# Mutating a nanobody against a Leptonema response regulator receiver protein

The starting design is a nanobody that sits against a response regulator receiver protein from Leptonema, using all three CDR loops and part of its framework.

Target sequence: MQAKFLICDDQKIRVQEIRQFLGANPKYTIVETFTNGREVADWVKRNPGKADVLILDIIMPVMDGYAAFFEIKQADPKLKVYFVSVENSPPLVKELAAQGAVGFSPKPLDRDKFVEKIKQIVGF

Starting nanobody: QVQLQESGGGLVQSGGSLRLSCAASRNISGFQRIGWYRQAPGNQRELVASIFYSGIKFYVDSVKGRFTISRDIAENTVYLQMNSLNPEDTAVYYCKGDTKTDDDTEQYWGKGTQVTVSS

In silico complex, binder last:
Amino acid sequence: MQAKFLICDDQKIRVQEIRQFLGANPKYTIVETFTNGREVADWVKRNPGKADVLILDIIMPVMDGYAAFFEIKQADPKLKVYFVSVENSPPLVKELAAQGAVGFSPKPLDRDKFVEKIKQIVGF
Amino acid sequence: QVQLQESGGGLVQSGGSLRLSCAASRNISGFQRIGWYRQAPGNQRELVASIFYSGIKFYVDSVKGRFTISRDIAENTVYLQMNSLNPEDTAVYYCKGDTKTDDDTEQYWGKGTQVTVSS
């Protein structure tokens, strides 16, 4: 049993941090990483069903994660989207959950809380 | 250094309208997100509305259908049109801009403008 992950964050240090946290589980595979919402949304449109979970930032150049989320849900409704962001206003987090986001972690990311939430989402 | 300046606040009767402006000292197309927040006495500053770089807008439930956020890139200004105002809308309204650096998100706040809605 294996879970395939996408990571989208414009900051290299955040991408590497998330790779490191997910990389501790050998059943997790990082399929691709992206630096803005346009890149990940376009990739998902071309590759529906090729990933299980997207870790997505909100505040990014070119295309924000909020816009990307809606495009992605249209292109691959089965892709689980998990937000990791400095933007943590409760009404926005509630709206993202209502629109089908599977989880949210604020930045700075707590490794143990993040990994535990991911295990709950994927089951391992 | 970016500066944000709000204007357009004031006293208005319930059911009335106001238009807030947030003028930026530099090109607003460089912001990944611009938002309006408000703070009533004794409360935390809370999100009201955002406009993202993409042009997508977000509103909290309490203002949906009554408030409209917009931007004019040529004038470096973001607006909040507030209609059907009620006393619960009384607060200091702040403009906030978010930009990105290589290592962090930088946040810029205006000084605020008072909105008072009388019954």

The structures and binding outcomes here are all computed predictions, with no measurements behind them. Numbering is sequential along each chain and follows no antibody scheme.

CDR2 lays F52, I56 and F58 around the target's Y66, while CDR1 rests Q32 on the target's I59, M60 and P61. Charge matters to the pose too: the nanobody's R33 pairs with target E87, and K100 in CDR3 reaches target D10 and D57.

## F52I

F52I is likely a setback for predicted binding. In the parent sequence, meaning the best design so far, F52 lies against the target's I58, D64 and Y66. The mutant cannot be placed reliably, but a smaller, branched side chain presumably fails to cover the surface that the ring spans.

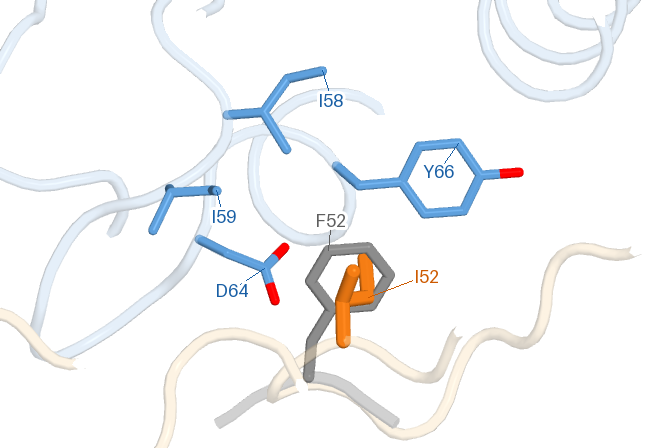
F52I beside target I58, I59, D64 and Y66, with the old side chain gray, the new one orange and the target's residues blue. In every panel, a dashed line is a polar contact in that particular model; some don't hold up in repeat predictions, and the text doesn't count them.

## R33N/S54P/K100L

With R33N/S54P/K100L, predicted binding comes out far weaker than for the parent sequence. The mutations remove the side chains that form salt bridges to target E87, D10 and D57, along with the serine that hydrogen-bonds to target D64. No dependable pose emerges. Leucine seems a poor match for an acidic site, though any of the three could contribute.

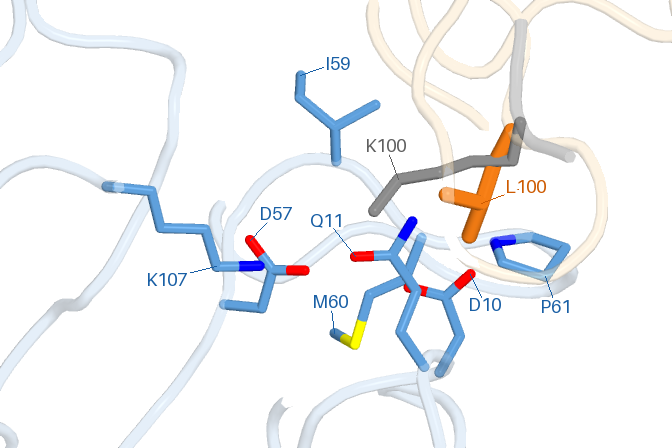
K100L laid onto the parent's pose, near target D10, D57, I59 and K107.

## F52V/Y53W/F58I

Against this target, F52V/Y53W/F58I is predicted to be unfavorable. Both phenylalanines flanking target Y66 shrink, while Y53, which touches target V62, grows. The new contacts are uncertain. Losing the rings is a plausible cause, consistent with F52I, but the tryptophan's effect cannot be separated out.

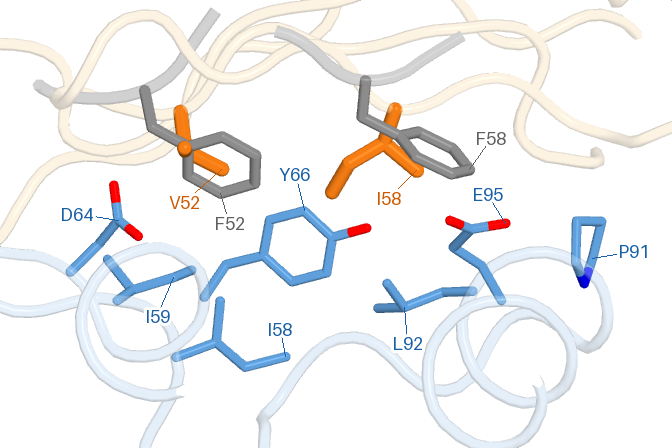
F58I and F52V among target I58, D64, Y66, P91, L92 and E95.

## F58L

The F58L mutation hurts predicted binding. F58 spans target Y66 and the helical residues P91, L92 and E95. Leucine is also hydrophobic, yet the mutant has no convincing pose, which suggests that the breadth and flatness of the ring matter here.

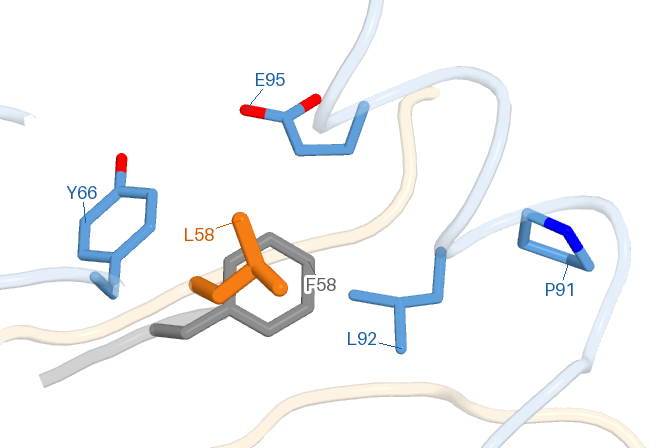
F58L facing target Y66, P91, L92 and E95.

## Q32G/F52L/D104L

The Q32G/F52L/D104L combination seems to hurt modelled binding. Glycine removes the side chain lying along target I59, M60 and P61, and position 52 again loses its ring. The nanobody's D104 reaches target Q11 through a backbone hydrogen bond, which leucine could in principle keep. With the pose unresolved and the mutations combined, the cost cannot be assigned.

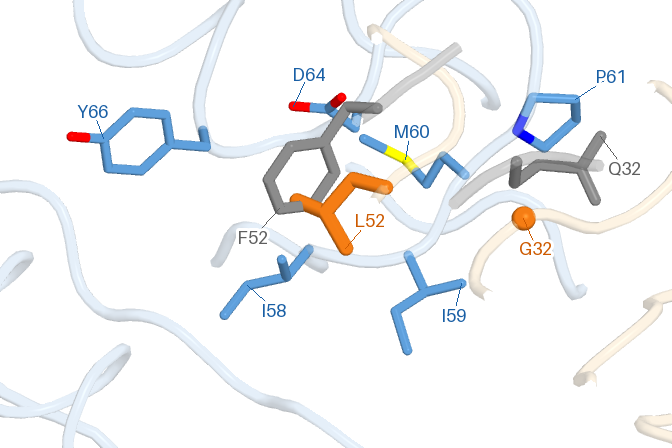
F52L and Q32G with target I58, I59, M60, P61, D64 and Y66.

## I56T

In short, I56T is a predicted improvement. Threonine touches target Y66 and A67 just as isoleucine does, so the local contacts do not explain the gain. A smaller, more polar group may suit a spot near target D64. Elsewhere, the nanobody's D98 no longer sits close to the like charge of target E87. This mutant becomes the parent sequence.

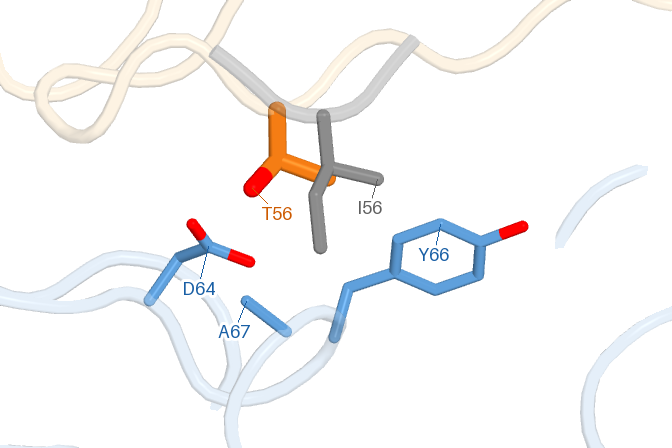
I56T next to target D64, Y66 and A67.

## F52R/F58L/D98S

F52R/F58L/D98S is likely a large setback for predicted binding. Both rings around target Y66 go, and D98, which rests on target I59, is shortened. There is no trustworthy pose to inspect. F58L is already costly alone, and forcing a charged arginine into the space of F52 may compound the damage.

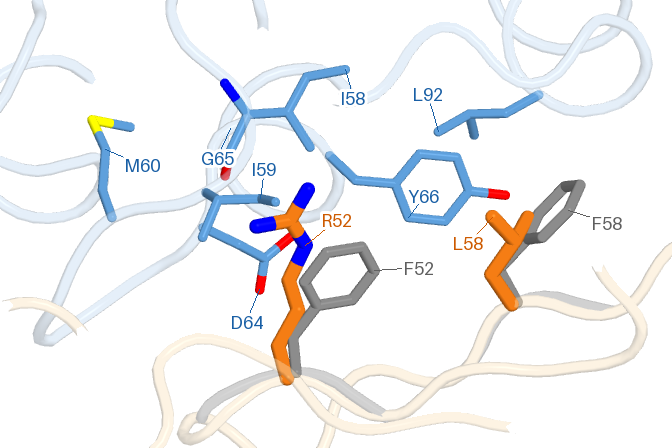
F52R and F58L laid onto the parent's pose, near target I58, D64, Y66 and L92.

## Q32W/R33K/K100H

With Q32W/R33K/K100H, computed binding comes out weaker than for the parent sequence. W32 still covers target I59, M60 and P61, and K33 keeps the salt bridge to target E87. H100, however, only leans on target Q11 and I59, giving up the salt bridges to D10 and D57 and the hydrogen bond to the I59 backbone. A short, mostly neutral histidine is the likeliest culprit, although the nanobody's D98 also comes close to target E87 again.

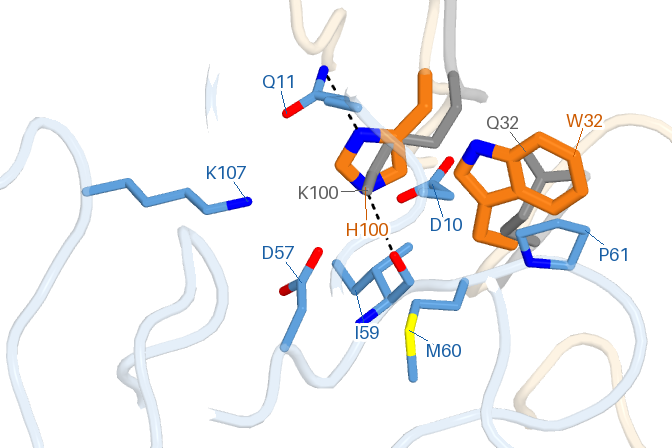
K100H and Q32W with target D10, Q11, D57, I59, M60 and P61.

## D104H

Against this target, D104H has essentially no predicted effect. The backbone hydrogen bond to target Q11 survives, as one would expect of a contact that does not need the side chain. The nanobody's F52 loses its contact with target Y66 at no evident cost. The parent sequence keeps D104.

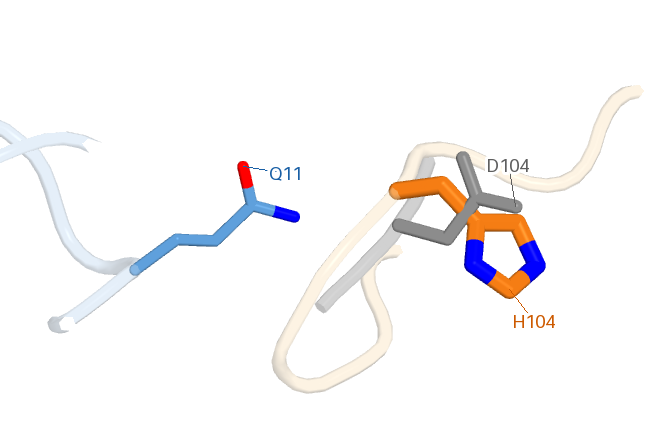
D104H beside target Q11.

## T56S

The T56S mutation is about neutral for predicted binding. Without the methyl group, the residue gives up its packing against target Y66 and A67 and only grazes D64 and A67. Close packing at this position therefore appears to contribute little. Threonine stays.

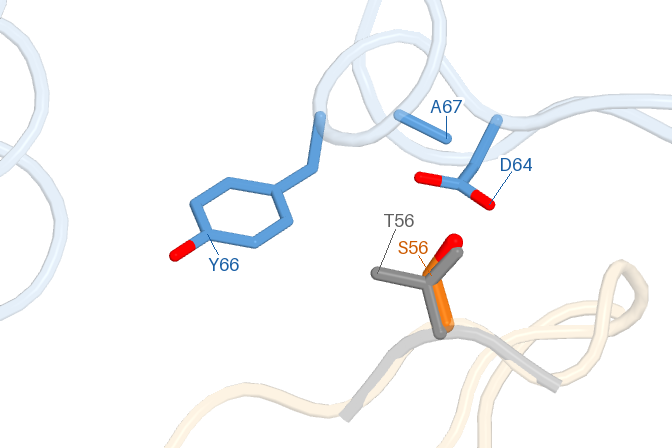
T56S near target D64, Y66 and A67.

## D98N

The D98N mutation seems to do next to nothing to modelled binding. Asparagine rests on target I59 as aspartate does, while the nanobody's R33 slips off that residue. Removing this negative charge is apparently not enough to help, and the mutation is not carried forward.

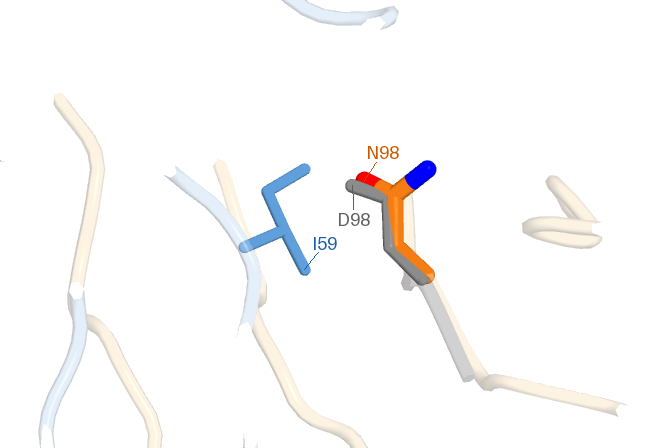
D98N against target I59.

## F52L/Y53F/T56A

Overall, F52L/Y53F/T56A is a predicted setback. L52 reaches target D64 but no longer I58 or Y66. F53 stays on target V62, and A56 keeps target Y66 while losing A67. Nearby contacts rearrange: the nanobody's R33 gains packing against target E87 and S54 a backbone hydrogen bond to target D64, while its Y37 loses a hydrogen bond to E87 and its D98 leaves target I59. Thinner packing at position 52 is the explanation most consistent with the earlier mutants, though it is not isolated here.

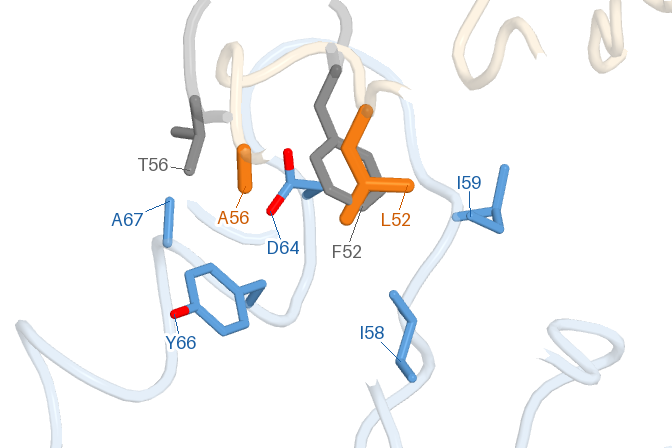
F52L and T56A with target I58, I59, D64, Y66 and A67.

## R33L/D98T/D102E

R33L/D98T/D102E is likely a large improvement in predicted binding. L33 gives up the salt bridge to target E87 and lies against both that residue and I59. T98 stays on target I59, and E102, like the aspartate before it, only brushes the target.

Leucine and threonine may give the hydrophobic I59 better surroundings than a charged arginine and aspartate do, but no single mutation can take the credit. The nanobody's T56 also gains contact with target D64, whereas its Q32 lets go of target M60 and P61 and its Y37 loses the hydrogen bond to target E87. The contacts thus account only partly for so large a gain. All three mutations join I56T in the parent sequence.

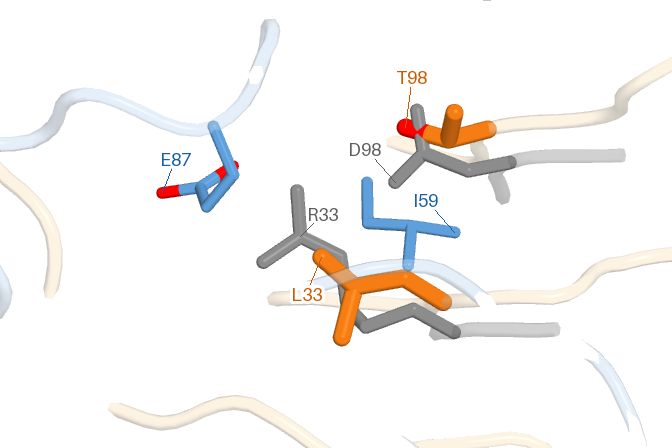
R33L and D98T beside target I59 and E87.

## Q32L

With Q32L, predicted binding comes out stronger than for the parent sequence. Glutamine at this stage touches only target I59, and leucine extends the contact across M60 and P61 again. These side chains are nonpolar, so a leucine probably suits them better than an amide does. Q32L is carried forward.

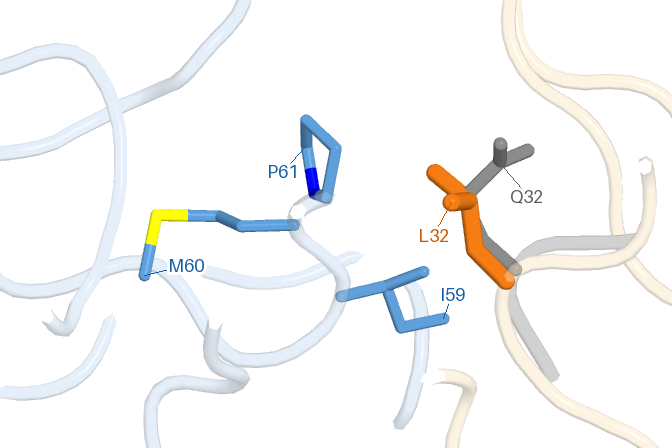
Q32L along target I59, M60 and P61.

## K100R

Against this target, K100R is predicted to be unfavorable. Arginine keeps the salt bridges to target D10 and D57 and the hydrogen bond to the I59 backbone, and it adds a hydrogen bond to Q11. Like lysine, it sits near the target's positive K107. These contacts do not explain the loss. The bulkier guanidinium may fit less comfortably, or the cost may lie elsewhere: the nanobody's T56 loses a hydrogen bond to target D64, even as Y53 picks up target P61. Lysine stays.

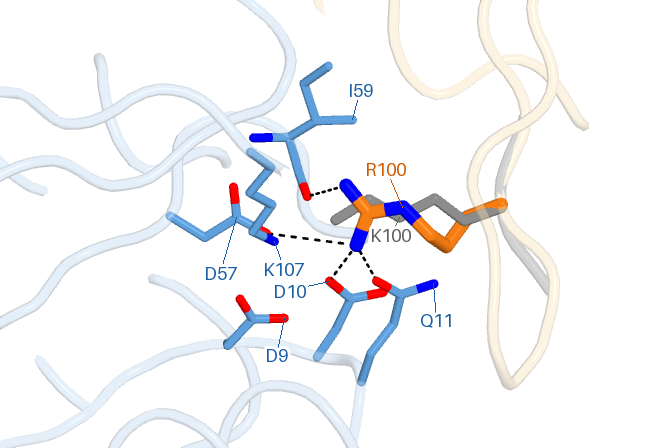
K100R among target D9, D10, Q11, D57, I59 and K107.

## The final design and what the target wants

The best design is Q32L/R33L/I56T/D98T/D102E, which has a confidently modelled interface and is predicted to bind far better than the start.

Final sequence: QVQLQESGGGLVQSGGSLRLSCAASRNISGFLLIGWYRQAPGNQRELVASIFYSGTKFYVDSVKGRFTISRDIAENTVYLQMNSLNPEDTAVYYCKGTTKTEDDTEQYWGKGTQVTVSS

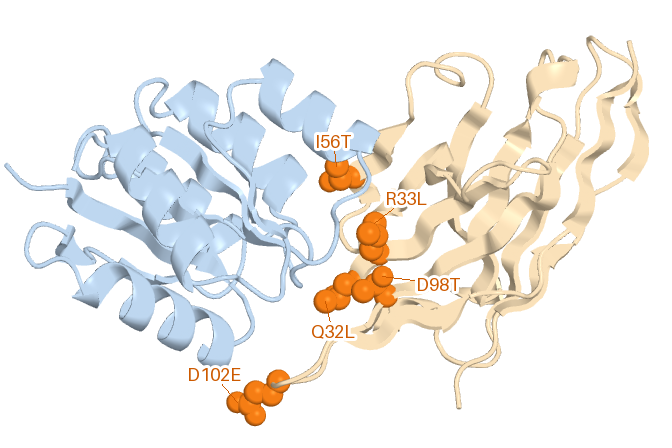
The whole final complex, with the target pale blue, the nanobody pale orange and the side chains that differ from the start as orange spheres.

The predictions favor phenylalanine at nanobody positions 52 and 58, around target Y66, and lysine at 100, paired with target D10 and D57. Every mutant that replaces one of these fares worse, even with changes as conservative as F58L or K100R.

Around target I59, M60 and P61, they favor a largely nonpolar covering, with leucine at nanobody position 32 and, tested only together with D102E, leucine at 33 and threonine at 98. The salt bridge from position 33 appears dispensable, and in the final model the nanobody's K96 pairs with target E87.

At nanobody position 56, near target D64, the predictions prefer a small hydroxyl side chain to isoleucine, while position 104, which contacts the target through backbone, tolerates histidine. The changes to avoid are trading the two phenylalanines for aliphatic or charged side chains and displacing the lysine from its acidic site.